# Designing a nanobody against Stage 0 sporulation protein M

How can a binder cover exposed hydrophobic side chains while satisfying the charges around them? This site on Stage 0 sporulation protein M, from Planococcaceae, consists mostly of strands, where tyrosine, methionine and isoleucine lie among acids and lysines. Shielding nonpolar surface from water is generally favorable, but burying an unpaired charge is costly.

Target sequence, possibly a single domain: MIKHFLSTIEYGEMTINTNVDGPNIAFGETLSGTVYIDGDGSDELIDYIMIELLKRSETNQVIIAKQSIEIMSAVKSKETWMMPFEMVPDERWESETEAQTQTLILKTTVHLKNGIDIQDEDEITYA

Starting nanobody: DVQLQASGGGSVQAGGSLRLSCVASQNLSNFYVLGWYRQVPGSQRERVALIIDGKTTYAGSVEGRFTISRDNAKNSIYLQMNNLKPEDSAVYYCRAYDGNSYWGQGTQVTVSS

Modelled complex:
């Protein structure tokens, strides 16, 4: 089975790939997926990963779901660390003033132990 | 924009205590992660303490000696540092994260033998 990654972050020898379980989620339903981390020594560099679901317009953005995952809680399979995530967008993504002009963004931020942050974003589609 | 102002650094002898403060220009409830980092010249910055999702996490070298805390009424983040060691000498930076990272200007801590 070939996984389709929503975003990819490369840093040195590390590769961090974010997958979502479905390209569309129903209004008010759970968004779930997995962050895959490849690379020797990743557990020594990474402090935590933040997954954020953003509702973005041309002038503003609001975080409507978030989850932080510490590297120590990751599950290792072979040469890959895996961080499953589940989040339910809060009611703010239903804002009556901006619902039809907004884009949903999944933002992955790798927070390194030295305070360097590495980010990538990709659009997702609500059903 | 977010401004963080760190203070409380200074010189102490080993075994002493200091309390660092960091005042934010916004309500602390706007941030998902609050923390303190430190840096010795010529070395990489390192995490000292975090508050993330209401839970605190510490570097192993400071666990049991340092305590991070917050006061929402004062928009302030604190680092209580007890039983200080010369190895704790560094510039200490506070950090807040709301989807973007914001850093304080740093406050120097110097611990003499």
């Amino acid at each position: 089975m070939i996984k389709h990654f929503l975003s990819t972050i490369e840093y040195g020898e590390m590769t961090i790939n974010t997958n979502v379980d479905g390209p569309n989620i129903a209004f008010g339903e759970t968004l779930s997926g997995t962050v895959y981390i490849d690379g020797d020594g990743s557990d020594e560099l990474i402090d935590y990963i933040m997954i954020e679901l953003l509702k973005r317009s041309e002038t503003n953005q609001v975080i409507i779901a978030k989850q932080s995952i510490e590297i120590m809680s990751a599950v290792k399979s072979k040469e890959t660390w895996m961080m499953p995530f589940e989040m339910v967008p809060d009611e703010r993504w239903e804002s009556e003033t901006e619902a039809q002009t907004q884009t949903l963004i999944l933002k992955t931020t790798v927070h390194l132990k030295n305070g360097i942050d590495i980010q990538d974003e990709d659009e997702i589609t609500y059903a | 924009d977010v401004q963080l102002q760190a203070s409380g650094g200074g010189s102490v002898q080993a075994g002493g205590s200091l309390r660092l403060s960091c005042v934010a220009s916004q309500n602390l409830s706007n941030f998902y992660v609050l923390g303190w980092y430190r840096q010795v010249p010529g070395s990489q910055r390192e995490r000292v303490a975090l508050i993330i999702d209401g839970k605190t996490t510490y570097a192993g070298s400071v666990e049991g000696r340092f305590t991070i805390s917050r006061d929402n009424a004062k928009n302030s983040i604190y680092l209580q540092m007890n039983n200080l060691k010369p190895e704790d000498s560094a510039v200490y930076y506070c950090r807040a994260y709301d989807g973007n990272s914001y850093w304080g200007q740093g406050t120097q801590v110097t611990v003499s033998s």

All structures and binding effects here are computed, not measured. Numbering is sequential along each chain and follows no antibody scheme. Each round mutates the nanobody, starting from the best design so far, and is judged against that design.

## Round 1

Does mutating aspartate 53 to glutamine and arginine 95 to phenylalanine compromise binding?

Prediction: Yes, severely, and no reliable complex emerges. Asp53 in CDR2 normally forms a salt bridge with target Lys66 and a hydrogen bond with target Ser68. Arg95 in CDR3 pairs with target Asp117 and hydrogen-bonds to target Tyr48 and His111. Losing these charge pairs may explain the result, though neither mutation can be singled out.

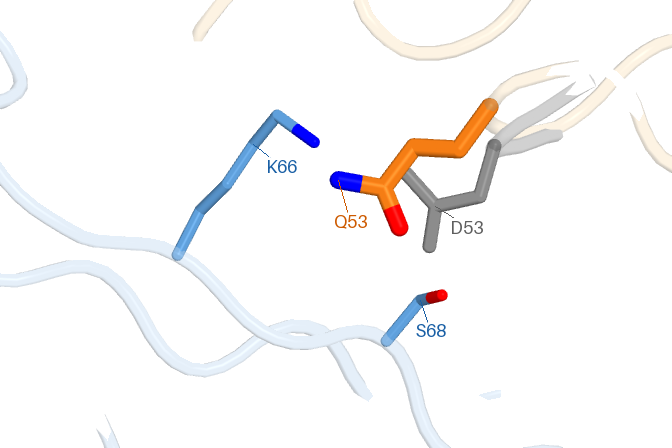
Aspartate 53 (old, gray) to glutamine (new, orange), overlaid on the earlier pose, with target Lys66 and Ser68 (blue). The close-ups each come from a single predicted structure, whose polar contacts are dashed; some don't hold up in repeat predictions, and the text doesn't count them.

## Round 2

Good or bad for binding: tyrosine 97 to glycine?

Prediction: Very bad. This CDR3 tyrosine rests against target Met50 and His111 and hydrogen-bonds to target Glu52 and Thr109. Glycine has no side chain for either job, and the nanobody's placement becomes uncertain.

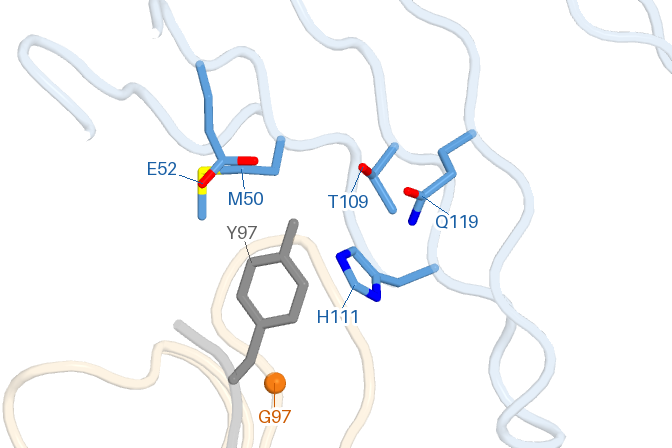
Tyrosine 97 to glycine, with target Met50, Glu52, Thr109 and His111.

## Round 3

How does serine 101 to valine change affinity?

Prediction: It probably raises it. Ser101 in CDR3 hydrogen-bonds to target Asp117, which valine only grazes. Binder Asp53 also loses its hydrogen bond to target Ser68, so the contacts do not explain the gain. Val101 is carried forward.

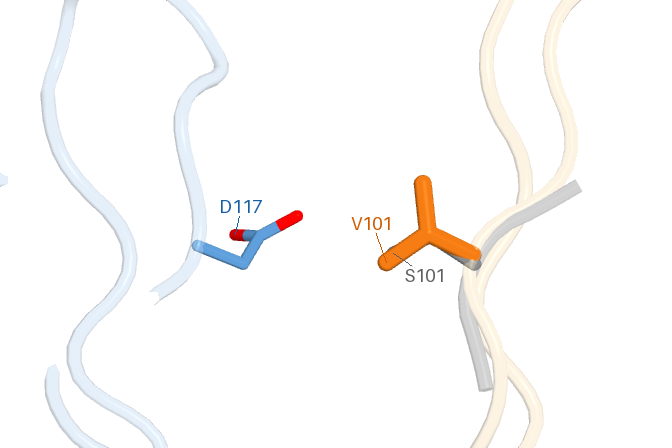
Serine 101 to valine, with target Asp117.

## Round 4

What is the expected effect of valine 33 to phenylalanine with glycine 99 to arginine?

Prediction: Greatly diminished binding, with no dependable pose. Val33 in CDR1 touches target Tyr48, and the backbone of Gly99 in CDR3 hydrogen-bonds to target Lys107. Both replacements add bulk, and either might crowd the interface.

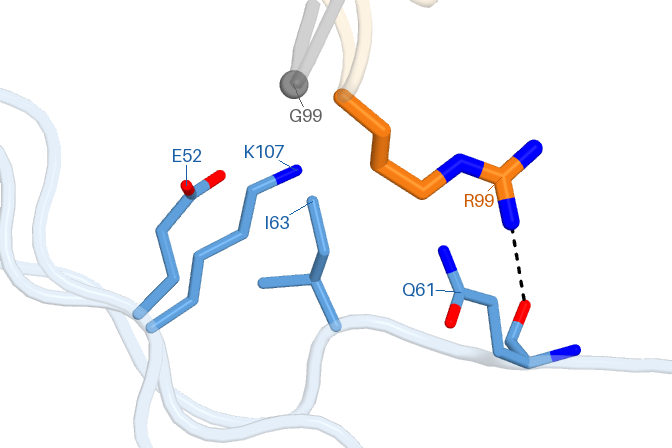
Glycine 99 to arginine, with target Glu52, Gln61, Ile63 and Lys107.

## Round 5

Do arginine 95 to glycine and tyrosine 97 to histidine leave binding intact?

Prediction: No, they impair it badly, leaving the bound arrangement unclear. Glycine cannot reproduce the arginine's bonds to target Tyr48, His111 and Asp117. Histidine is shorter than tyrosine and may not span target Met50, Glu52 and His111.

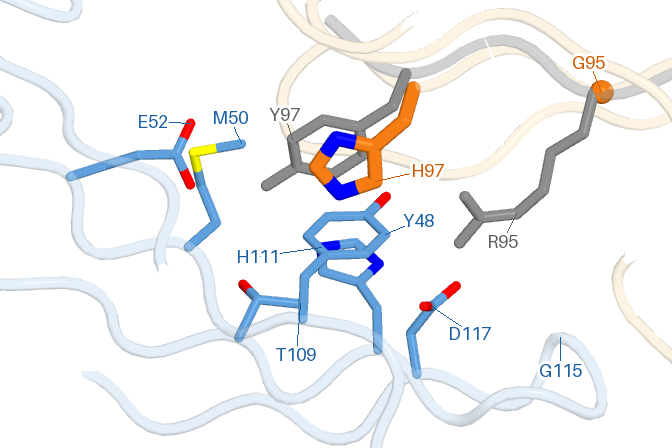
Arginine 95 to glycine and tyrosine 97 to histidine, overlaid on the earlier pose, with target Tyr48, Glu52, His111 and Asp117.

## Round 6

Is binding compromised by serine 29 to phenylalanine plus tyrosine 97 to glycine?

Prediction: Yes, heavily, and no convincing complex forms. Ser29 in CDR1 has no lasting contact with the target. Removing the Tyr97 ring is damaging on its own in round 2, making that the likelier cause.

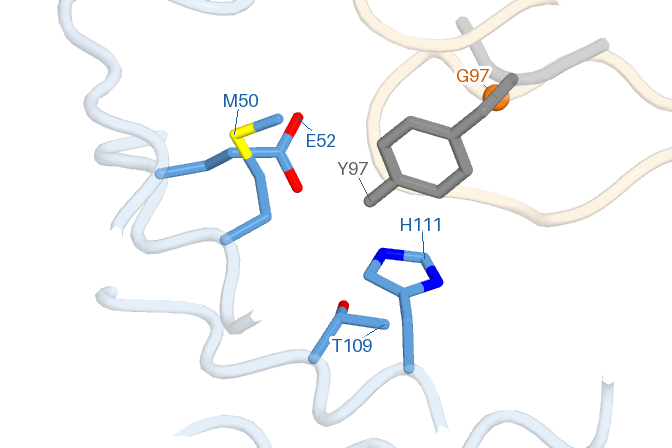
Tyrosine 97 to glycine, with target Met50, Glu52, Thr109 and His111.

## Round 7

Is tyrosine 97 to asparagine good or bad for binding?

Prediction: Bad, by a wide margin, with no settled pose. Asparagine can form hydrogen bonds, but it probably lacks the reach for target Glu52 and the broad face needed to cover target Met50 and His111.

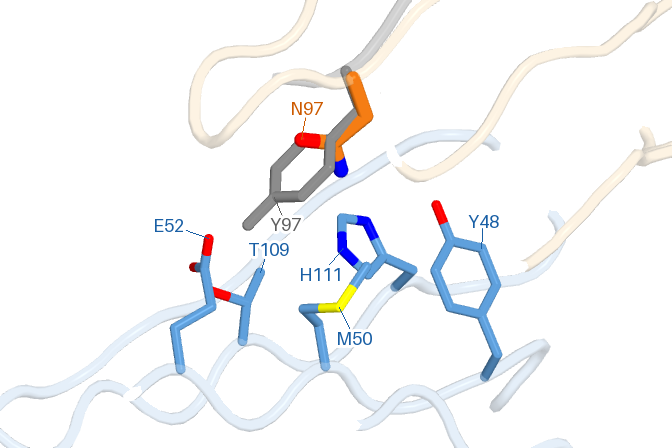
Tyrosine 97 to asparagine, with target Met50, Glu52 and His111.

## Round 8

What does valine 33 to phenylalanine alone do to affinity?

Prediction: It probably lowers it sharply. Valine fits against target Tyr48, whereas the mutant cannot be placed reliably, suggesting too little room for a ring. This mutation could account for round 4 by itself, so the effect of arginine at binder position 99 remains unknown.

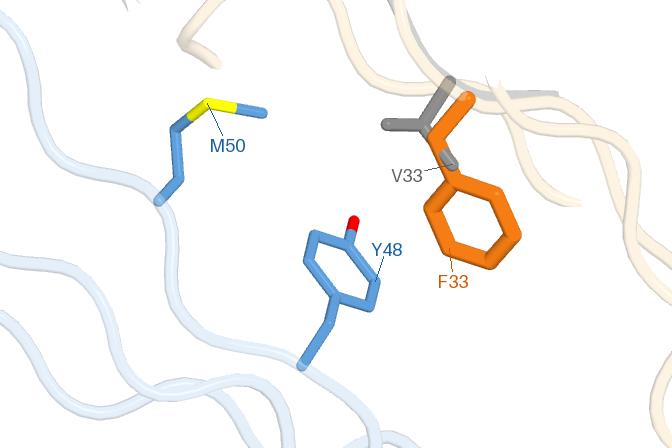
Valine 33 to phenylalanine, with target Tyr48 and Met50.

## Round 9

What should we expect from tyrosine 32 to glutamine with tyrosine 97 to phenylalanine?

Prediction: Much weaker binding, without a trustworthy complex. Glutamine removes the CDR1 ring that lies against target Ile63 and Lys66. Phenylalanine keeps a ring at binder position 97 but lacks the hydroxyl for bonding to target Glu52. Either loss could be responsible.

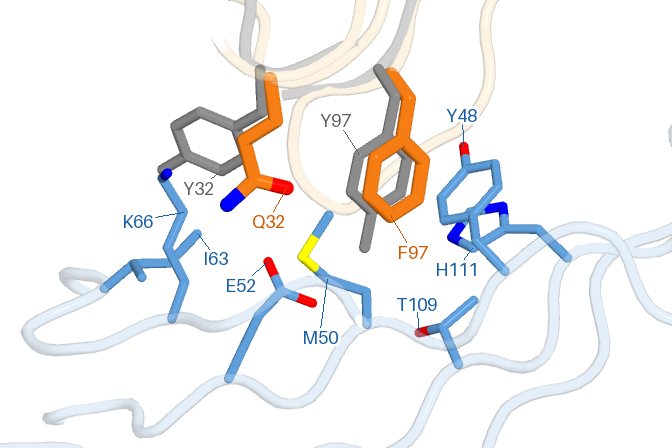
Tyrosine 32 to glutamine and tyrosine 97 to phenylalanine, overlaid on the earlier pose, with target Met50, Glu52, Ile63 and Lys66.

## Round 10

Does binding stay intact after tyrosine 97 to serine and glycine 99 to leucine?

Prediction: No, it suffers greatly, and the pose is unresolved. Serine offers a hydroxyl without the ring that carries it toward target Glu52. Leucine might also disturb the backbone bond to target Lys107, but the two effects cannot be separated.

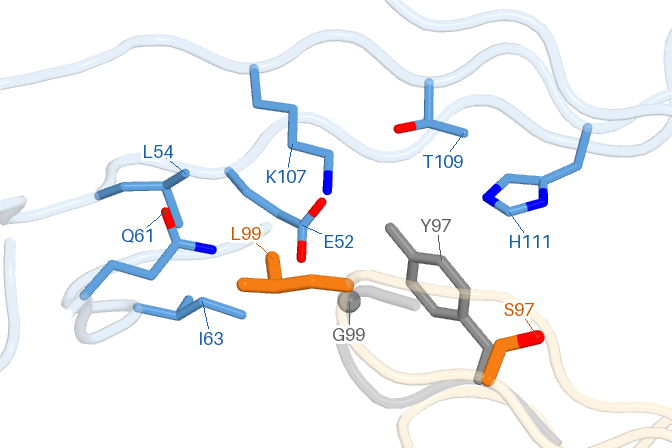
Tyrosine 97 to serine and glycine 99 to leucine, overlaid on the earlier pose, with target Glu52, Lys107 and His111.

## Round 11

Does tyrosine 97 to glycine alone compromise binding, now that the binder carries Val101?

Prediction: Yes, severely. As in round 2, no credible complex emerges once the side chain touching target Met50, Glu52 and His111 is gone. Val101 does not compensate.

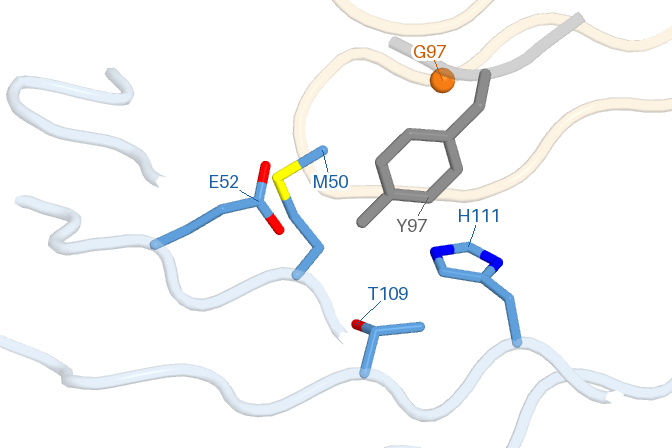
Tyrosine 97 to glycine, with target Met50, Glu52, Thr109 and His111.

## Round 12

Good or bad for binding: tyrosine 32 to phenylalanine with valine 101 to threonine?

Prediction: Good. Phe32 keeps the contacts with target Ile63 and Lys66 and adds target Met50, a suitable partner for a nonpolar ring. Thr101 is branched like valine, but its hydroxyl restores the hydrogen bond to target Asp117. Either or both may supply the gain, and both are carried forward.

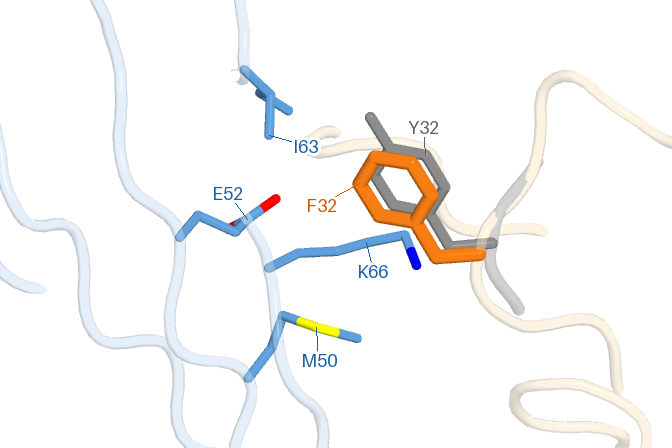
Tyrosine 32 to phenylalanine, with target Met50, Ile63 and Lys66.

## Round 13

How does phenylalanine 32 to arginine change affinity?

Prediction: It probably lowers it steeply, leaving no clear binding mode. The ring covers target Met50, Ile63 and Lys66. Arginine would bring a positive charge onto nonpolar surface beside a lysine, which is likely a poor match.

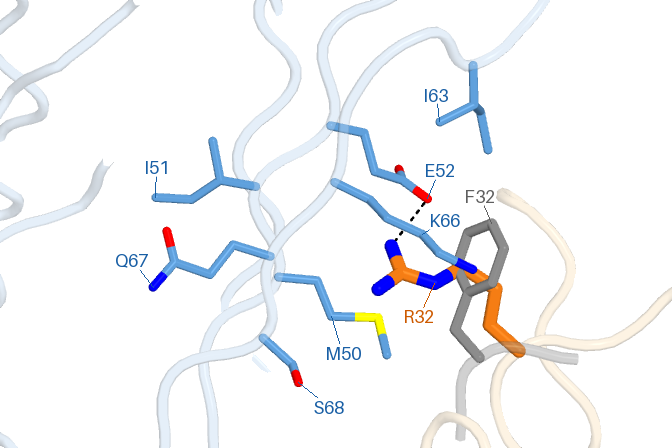
Phenylalanine 32 to arginine, with target Met50, Ile63 and Lys66.

## Round 14

What is the expected effect of tyrosine 97 to alanine with threonine 101 to serine?

Prediction: Far weaker binding, with an uncertain pose. Alanine is too small to replace the ring against target Met50, Glu52 and His111. Serine bonds to target Asp117 in the starting design, so suspicion falls mainly on the alanine.

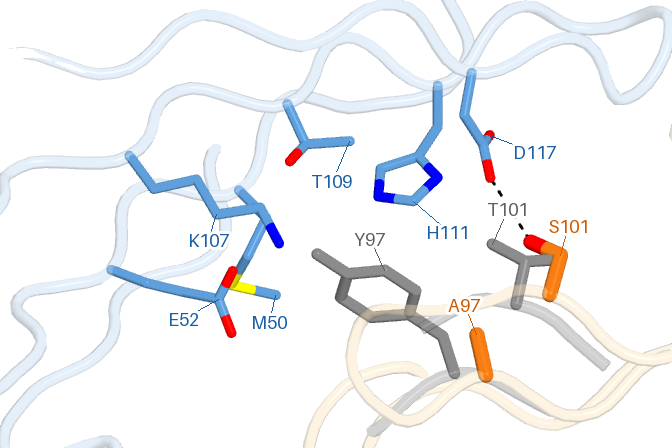
Tyrosine 97 to alanine and threonine 101 to serine, with target Met50, Glu52, His111 and Asp117.

## Round 15

Does isoleucine 52 to alanine leave binding intact?

Prediction: No, it impairs it drastically, and no firm pose remains. Ile52 in CDR2 joins binder Val33 and Leu50 around target Tyr48. Trimming it to a methyl group probably opens a gap in that hydrophobic cluster.

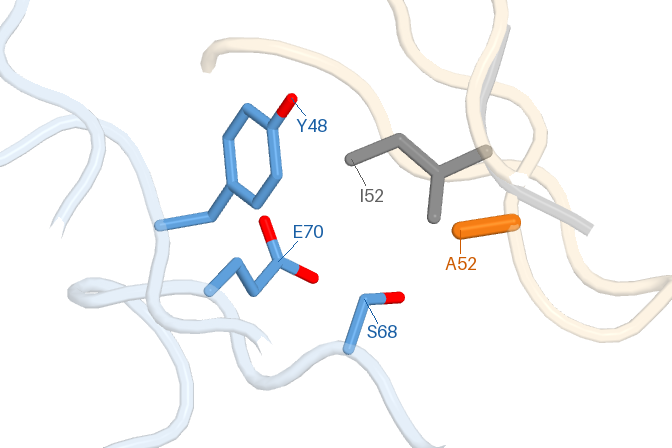
Isoleucine 52 to alanine, with target Tyr48, Ser68 and Glu70.

## Round 16

Do leucine 50 to arginine and glycine 99 to serine compromise binding?

Prediction: No, they strengthen it. Arg50 in CDR2 keeps leucine's contact with target Tyr48 and adds salt bridges to target Asp47 and Glu70. Ser99 retains the backbone bond to target Lys107 and adds hydrogen bonds to that lysine and target Glu52.

Elsewhere, binder Ile52 now touches target Ser68, while binder Tyr97 no longer packs against target Glu52. Binder Gln44 and Thr57 lose their hydrogen bonds to target Asn114 and Glu70, respectively. The new polar contacts plausibly outweigh these losses, though neither mutation is tested alone. Both are carried forward.

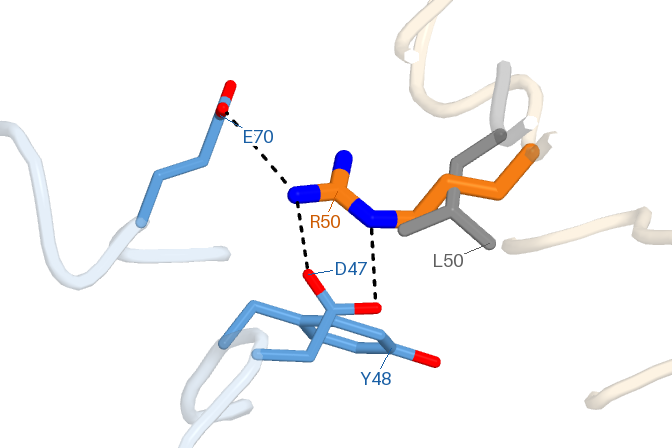
Leucine 50 to arginine, with target Asp47, Tyr48 and Glu70.

## Round 17

Is serine 99 to histidine good or bad for binding?

Prediction: Bad. Histidine keeps the bonds to target Glu52 and Lys107, adds one to target Gln61, and presses against target Glu52, Leu54, Ile63 and Lys107. These richer contacts do not explain the decline, although burying a larger polar group may carry a cost. Ser99 stays.

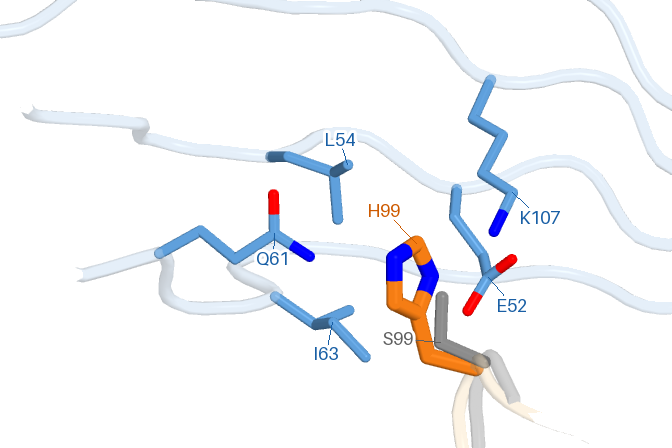
Serine 99 to histidine, with target Glu52, Leu54, Gln61, Ile63 and Lys107.

## Round 18

How does threonine 101 to asparagine change affinity?

Prediction: It probably lowers it. Asparagine still hydrogen-bonds to target Asp117, but binder Tyr97 loses its bond to target Thr109. Since valine outperforms serine and threonine outperforms asparagine, branching near the backbone may matter more here than the bond to the aspartate. Thr101 stays.

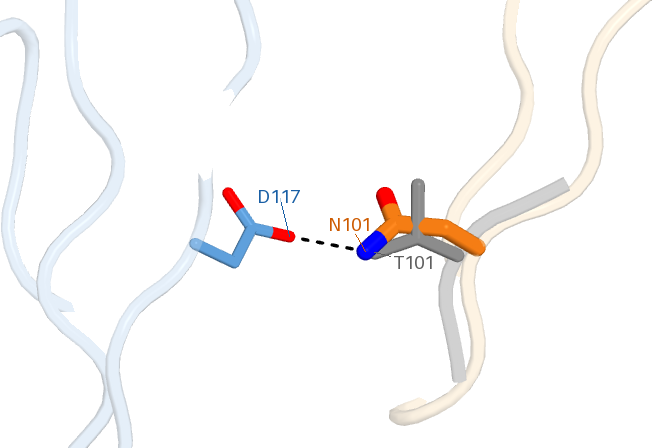
Threonine 101 to asparagine, with target Asp117.

## What this target wants

The best design overall comes from round 16: DVQLQASGGGSVQAGGSLRLSCVASQNLSNFFVLGWYRQVPGSQRERVARIIDGKTTYAGSVEGRFTISRDNAKNSIYLQMNNLKPEDSAVYYCRAYDSNTYWGQGTQVTVSS

It differs from the start by Phe32, Arg50, Ser99 and Thr101, and is predicted to bind far better, with a confidently modelled interface.

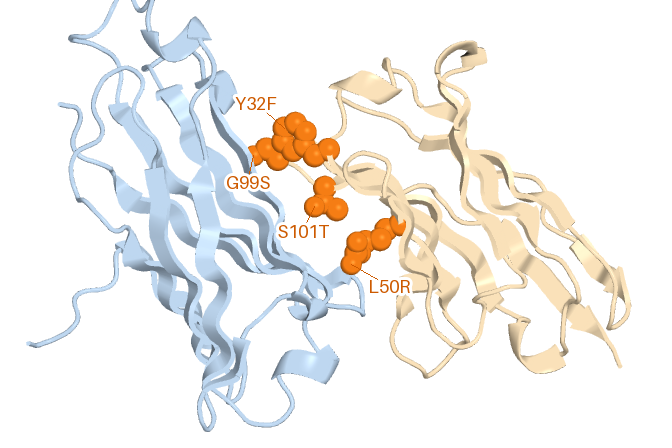
The final complex, with the target pale blue, the binder pale orange and side chains that differ from the start as orange spheres.

The predictions favor two rings on the binder: tyrosine at 97, combining packing on target Met50 and His111 with hydrogen bonding, and phenylalanine at 32, over target Ile63 and Lys66. Around target Tyr48, they favor closely fitted aliphatic side chains, a compact Val33 and a larger Ile52.

Complementary charges surround this modelled core. Binder Arg47 and Arg50 meet target Asp47, binder Arg50 and Lys55 meet target Glu70, binder Asp53 meets target Lys66, and binder Arg95 meets target Asp117. Framework Tyr37 and Trp103 rest against target Gly115 but remain untested. In CDR3, the favored design has a small serine at 99 and a branched threonine at 101.

The predictions argue against shrinking binder residues 52 or 97, placing a large ring at 33, or using arginine at 32, histidine at 99 or asparagine at 101. They favor side chains whose size and chemistry suit their neighbors, even over those that make more contacts.